# Fitting a nanobody to acyl carrier protein

How can a binder cover nonpolar side chains when charged ones, which prefer water, lie right beside them? This mostly helical site on a gammaproteobacterial acyl carrier protein poses that problem, mixing methionine and isoleucine with glutamate, arginine and lysine.

Target sequence: MKEREEILTAIKEIMVEMFEMDEQAITLEARLYEDLDFDSIDAVDMIVRLKEMTGKAIKAEDFKTARTIGDVVEAVYKMLNG

Starting nanobody: QVQLVESGGGLVQAGGSLRLSCAASGFTSKLYITAWFRRAPGKEREFVAYILPLGDTTEYTDSVKGRFTISRDHAKNTVSLQMNSLRPEDTAVYYCAKRNILTSEEYDYWGQGTRVTVSA

In silico complex, binder last:
Amino acid sequence: MKEREEILTAIKEIMVEMFEMDEQAITLEARLYEDLDFDSIDAVDMIVRLKEMTGKAIKAEDFKTARTIGDVVEAVYKMLNG
Amino acid sequence: QVQLVESGGGLVQAGGSLRLSCAASGFTSKLYITAWFRRAPGKEREFVAYILPLGDTTEYTDSVKGRFTISRDHAKNTVSLQMNSLRPEDTAVYYCAKRNILTSEEYDYWGQGTRVTVSA
């Protein structure tokens, strides 16, 4: 749980800094497209940053089924611990 | 005011060990690469090791692989460099540095350095 919180914090910092999103809108339940207007171009940019921050071979298919911020957090968590 | 303070340097015989520590204060973002650099007498500063901000992935310069270990204590907000099997060529001032991975291509924050001397 604490590691997931750190991942969420990192994702928030990326989204605020790179995509100029409102930090308060970035919740685990927030839907990427519907609530945050996070499109496929944003997803590519996010994957690049996550690769840089983790050093892991992160690919688009690792987020294939992600619909919410919480889904992204879980995907990253599995990559760091799998 | 952000600050980095190194500690743990000293004099040690070849084959010995030292543990360096870098205490960070005033940093609000977690998106920093933390690295150790060193400067030997008469030489330019060289990269030693870094640790990435998420997941604790590390990298090392070739000459220290297998002997040095960089690690992070999240609770204490410190980064350490465990140096084993020390050699005279490891003699240097060791610097802790941080780089914001999103906003900078350079290490913008540096500590004052801690001296490591390895005698034959």

All structures and binding outcomes here are computed, not measured. Residues are numbered sequentially along each chain. Each candidate mutates the nanobody and is compared with the working design, the best so far.

## Leu31Phe + Pro53Met

Problem: Would you expect Leu31Phe + Pro53Met to loosen the nanobody's hold?

Solution: Yes, the predicted hold loosens greatly. Leu31 in CDR1 rests against target Ala10, Glu13 and Met53, and Pro53 in CDR2 meets that same methionine. Larger side chains may crowd this spot, but no reliable pose emerges to confirm it. The starting design stays.

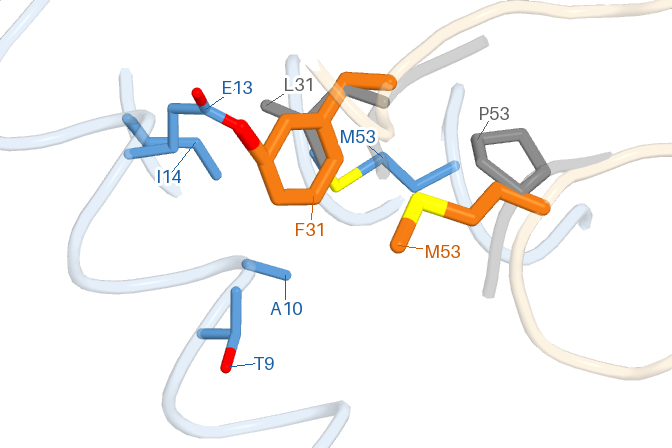
Leu31Phe + Pro53Met near target Ala10, Glu13 and Met53, with old side chains gray, new ones orange and target residues blue. Throughout, dashed lines are the polar contacts of just the one model drawn; the discussion ignores those that don't recur across predictions.

## Ile101Lys + Leu102Arg

Problem: Would Ile101Lys + Leu102Arg be preferred for engaging the target?

Solution: No, the working design is predicted to bind far better. In CDR3, Ile101 contacts target Glu52 and Met53, while Leu102 covers target Ile14, Glu17, Met18 and Arg49. The candidate cannot be placed with confidence. Burying two charges probably costs more than nearby glutamates repay.

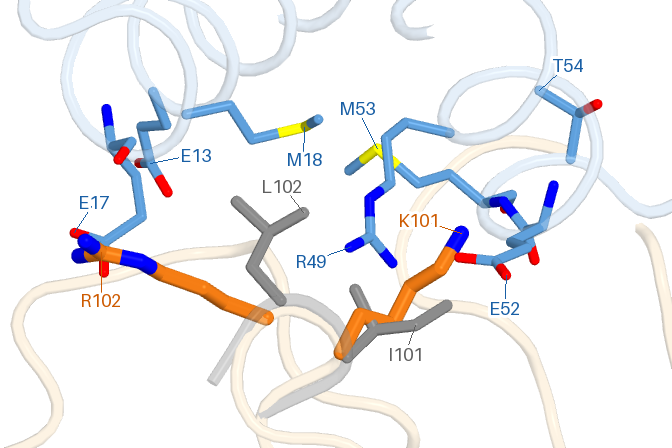
Ile101Lys + Leu102Arg laid onto the earlier pose, near target Glu17, Met18, Glu52 and Met53.

## Lys30Met + Thr34Ser

Problem: Is Lys30Met + Thr34Ser expected to increase affinity?

Solution: Yes, an increase is expected, and both CDR1 mutations carry forward. Met30 keeps lysine's backbone hydrogen bond to target Glu13 and adds packing against target Glu6, Thr9 and Ala10, although binder Thr103 loses target Glu17. Position 34 makes no steady contact either way. The new packing is a plausible cause, but neither mutation is tested alone.

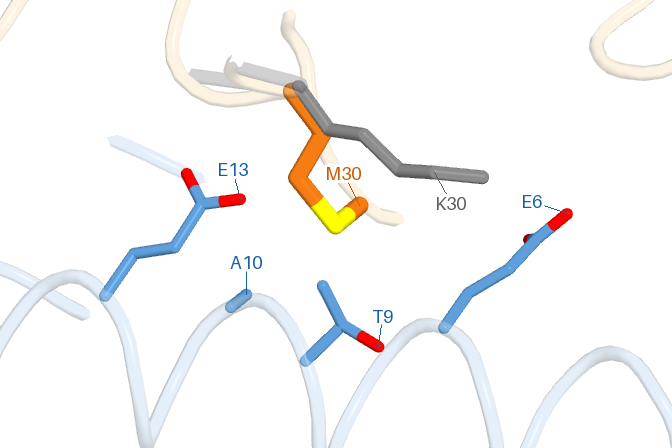
Lys30Met beside target Glu6, Thr9, Ala10 and Glu13.

## Leu102Phe

Problem: Is Leu102Phe likely to harm binding?

Solution: No, it is predicted to help, and it joins the working design. Phenylalanine retains target Ile14, Met18 and Arg49, gives up Glu17, and reaches Glu52 and Met53. Its broad ring seems to cover this nonpolar patch more fully than leucine does.

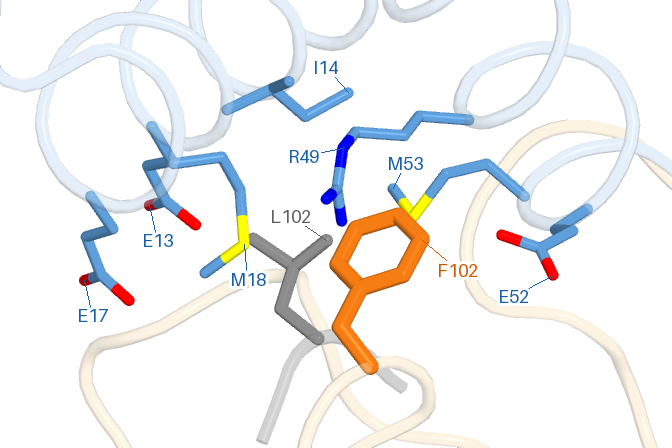
Leu102Phe among target Ile14, Met18, Arg49, Glu52 and Met53.

## Pro53Arg + Phe102Ser

Problem: Is Pro53Arg + Phe102Ser worse at binding than the working design?

Solution: Yes, it is modelled as far worse. Arg53 only grazes target Met53, where proline sits snugly, and Ser102 keeps just Met18 of the ring's target partners. Elsewhere, binder Leu31 gains target Ile14, binder Ile101 gains target Arg49, and binder Arg99 forms a salt bridge with target Glu52. These apparently cannot replace the lost packing.

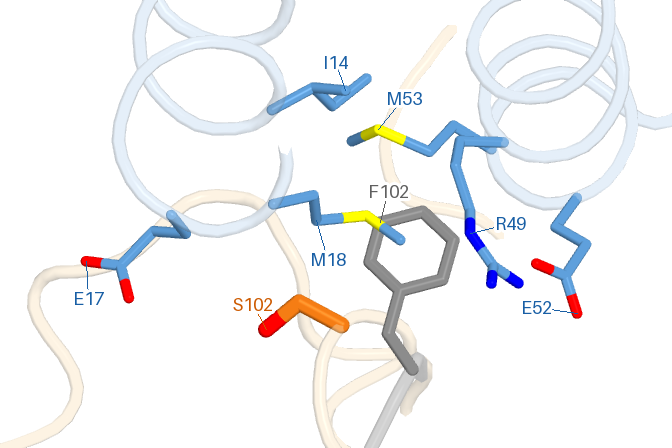
Phe102Ser with target Ile14, Met18, Arg49 and Met53.

## Leu52Ile + Asp56Glu

Problem: Should Leu52Ile + Asp56Glu weaken the nanobody's grip?

Solution: Yes, the computed grip weakens sharply, leaving no dependable pose. In the working design's CDR2, Leu52 brushes target residues Glu52 through Gly55, and Asp56 forms a salt bridge with target Lys56. Both mutations preserve chemical class, so altered branching or reach may be responsible.

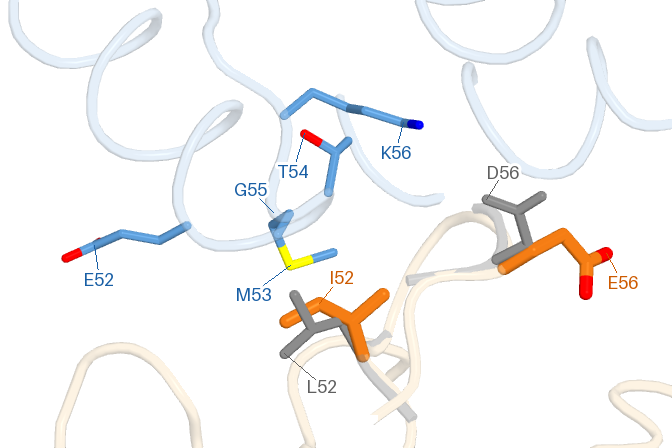
Leu52Ile + Asp56Glu beside target Glu52 through Lys56.

## Gly55Asn + Phe102Leu

Problem: Would Gly55Asn + Phe102Leu be favored over the working design?

Solution: No, predicted binding is much poorer, and the pose is uncertain. Gly55 in CDR2 lightly touches target Leu80 and may allow a turn that asparagine strains. Restoring Leu102 removes the ring that helped earlier, though each mutation's share is unknown.

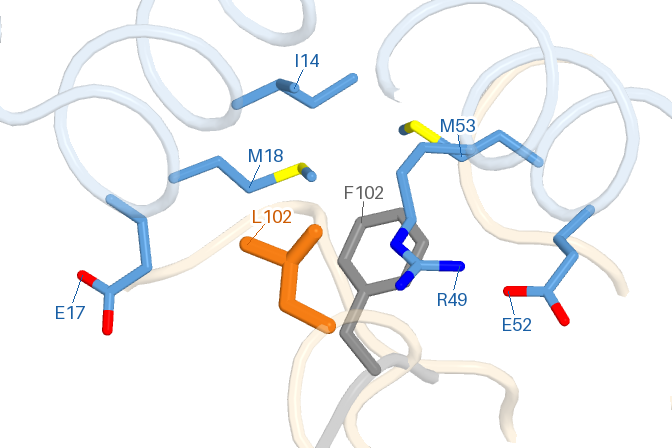
Phe102Leu near target Ile14, Met18, Arg49 and Met53.

## Ile33Thr + Asn100Arg

Problem: Is Ile33Thr + Asn100Arg expected to raise affinity?

Solution: Yes, a rise is expected, and both mutations are kept. Asn100 in CDR3 has no steady partner, whereas Arg100 forms a salt bridge with target Glu17. Position 33 in CDR1 lacks lasting contact before and after. The long, positive side chain probably helps, though an indirect effect of Thr33 remains possible.

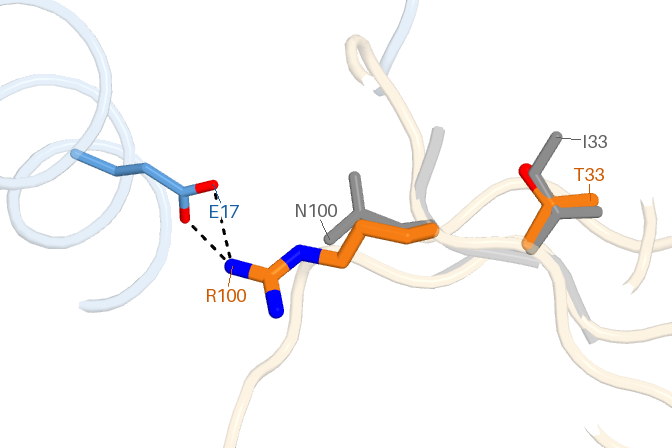
Ile33Thr + Asn100Arg with target Glu17.

## Phe102Asp

Problem: Is Phe102Asp likely to be detrimental to binding?

Solution: Yes, harm is predicted. Of the ring's target partners, aspartate retains only Arg49, and its negative charge lies near target Glu17. Lost nonpolar coverage and repulsion probably both contribute, and Phe102 stays.

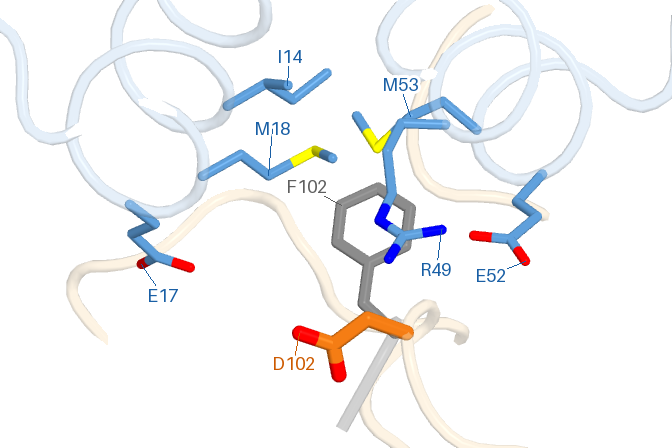
Phe102Asp beside target Ile14, Glu17, Met18 and Arg49.

## Met30Lys + Phe102Arg

Problem: Does Met30Lys + Phe102Arg bind less well than the working design?

Solution: Yes, far less well in the prediction, which yields no trustworthy pose. Charges replace both the methionine lying along target Glu6, Thr9 and Ala10 and the ring covering target Ile14, Met18 and Met53. Even on an acidic protein, positive charge seems a poor substitute for this packing.

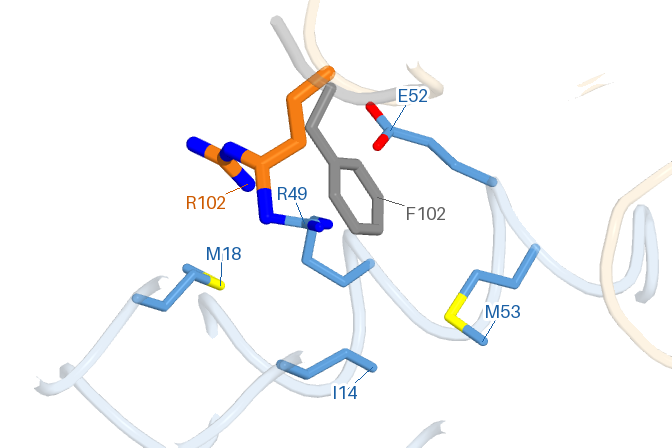
Phe102Arg among target Ile14, Met18, Arg49 and Met53.

## Met30Glu

Problem: Would you expect Met30Glu to loosen the hold?

Solution: Yes, the modelled hold is much looser. Glu30 preserves the backbone hydrogen bond to target Glu13 and lies against target Thr9 and Glu13, but loses Glu6 and Ala10. Since that bond survives, the side chain appears to matter, with an acid poorly suited to this glutamate-rich helix.

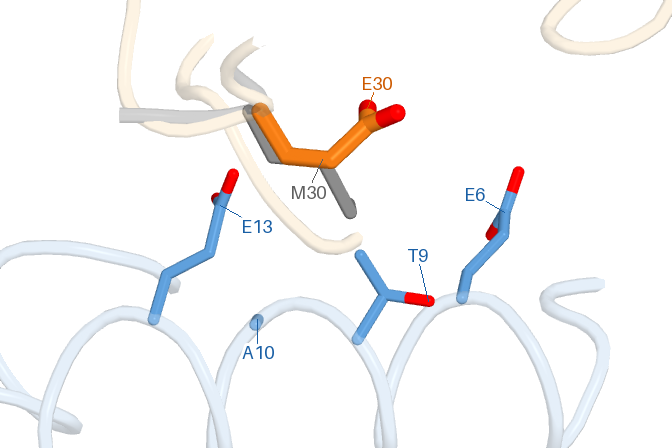
Met30Glu alongside target Glu6, Thr9, Ala10 and Glu13.

## Thr28Val

Problem: Would Thr28Val be preferred for engaging the target?

Solution: No, the two are predicted to bind about equally, so Thr28 stays. Either residue at this CDR1 position only skims target Glu13, suggesting that the threonine hydroxyl contributes little.

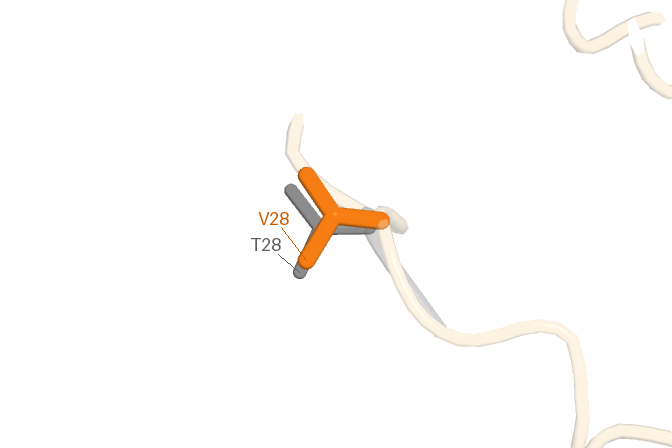
Thr28Val, with no target residue close enough to be drawn.

## Leu52Gly

Problem: Is Leu52Gly expected to improve affinity?

Solution: No, a large decrease is expected. Leu52 now rests on target Met53, and glycine loses that contact. Binder Leu54 also loses its packing with target Thr54 and gains a backbone hydrogen bond to target Lys2. Binder Arg72 pairs with target Glu6 but approaches the like charge of that lysine. Leucine may therefore help position CDR2.

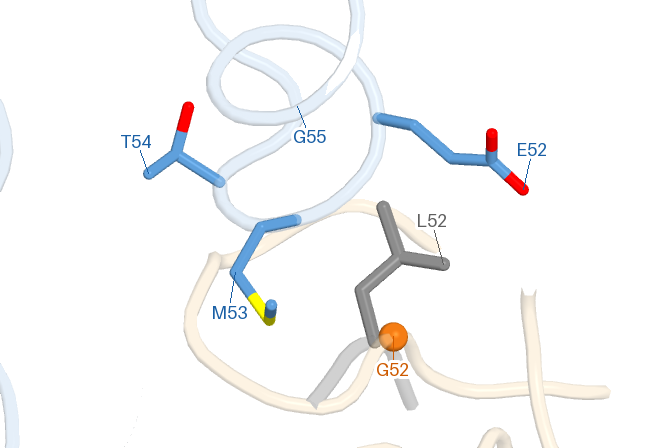
Leu52Gly near target Glu52, Met53, Thr54 and Gly55.

## Met30Gln + Arg100Glu

Problem: Is Met30Gln + Arg100Glu likely to hurt binding?

Solution: Yes, severe harm is predicted, with no convincing pose. Glutamine makes position 30 more polar beside target Ala10, while Glu100 reverses the charge that pairs with target Glu17. Either could contribute.

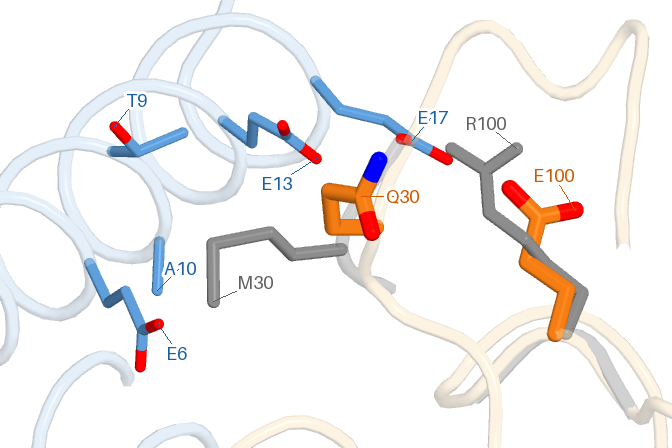
Met30Gln + Arg100Glu laid onto the earlier pose, near target Glu6, Ala10, Glu13 and Glu17.

## Pro53Lys

Problem: Is Pro53Lys a poorer binder than the working design?

Solution: Yes, it is computed to be far poorer and cannot be reliably placed. Proline's compact ring touches target Met53 and restrains the CDR2 backbone. Flexible, charged lysine probably serves neither role well.

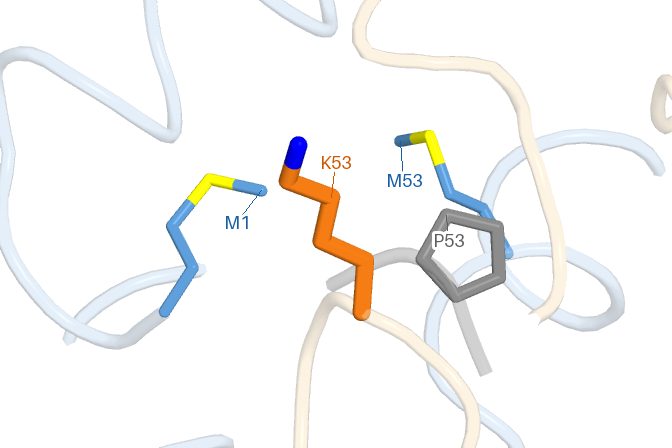
Pro53Lys with target Met1 and Met53.

## Thr28Val + Pro53Gly

Problem: Should Thr28Val + Pro53Gly slacken the nanobody's grip?

Solution: Yes, the predicted grip is far weaker, and the pose is unresolved. Thr28Val alone is about neutral, which points to Pro53Gly. Glycine offers target Met53 no side chain and may leave the loop too mobile.

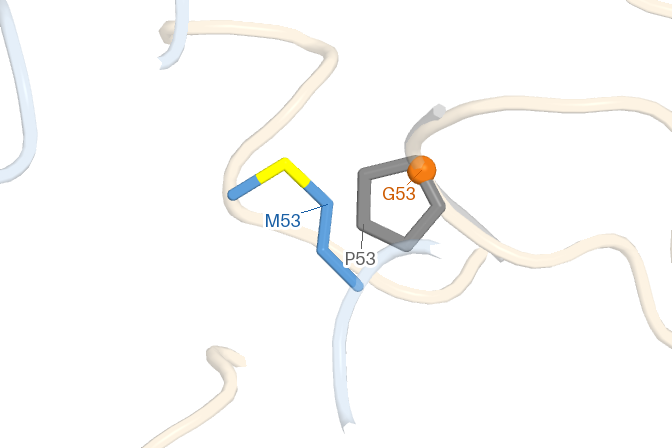
Pro53Gly beside target Met53.

## Lys30Met + Ile33Thr + Thr34Ser + Asn100Arg + Leu102Phe

The best design carries these five mutations. It has a confidently modelled interface and is predicted to bind far better than the starting nanobody.

Final sequence: QVQLVESGGGLVQAGGSLRLSCAASGFTSMLYTSAWFRRAPGKEREFVAYILPLGDTTEYTDSVKGRFTISRDHAKNTVSLQMNSLRPEDTAVYYCAKRRIFTSEEYDYWGQGTRVTVSA

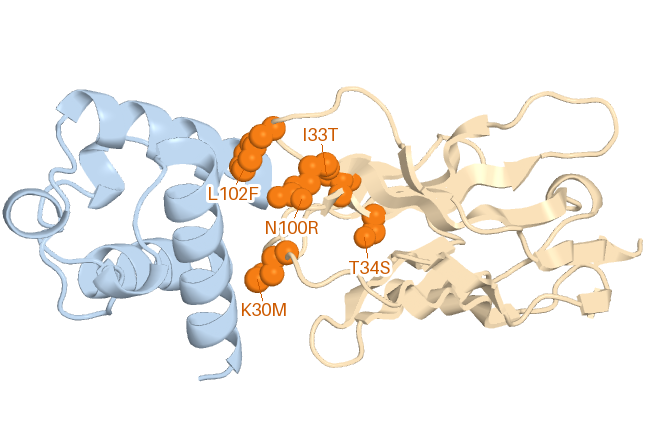
The whole final complex, with the target pale blue, the binder pale orange and side chains that differ from the start as orange spheres.

The predictions favor nonpolar coverage of target Met53, supplied by binder Leu31, Leu52, Pro53, Leu54, Ile101 and Phe102. They prefer an aromatic ring at binder position 102, reaching target Ile14 and Met18, and methionine at position 30, along target Glu6, Thr9 and Ala10.

Polar contacts complete the favored interface. Binder Ser29 and the Met30 backbone hydrogen-bond to target Glu13, binder Leu54 and Thr57 bond to the backbone of target Met53 and Thr54, and binder Arg100 pairs with target Glu17.

The models argue against charged side chains at binder positions 30, 53 and 102, and against stripping Leu52 or Pro53 down to glycine. They favor adding positive charge where it can reach a target glutamate without displacing nonpolar packing.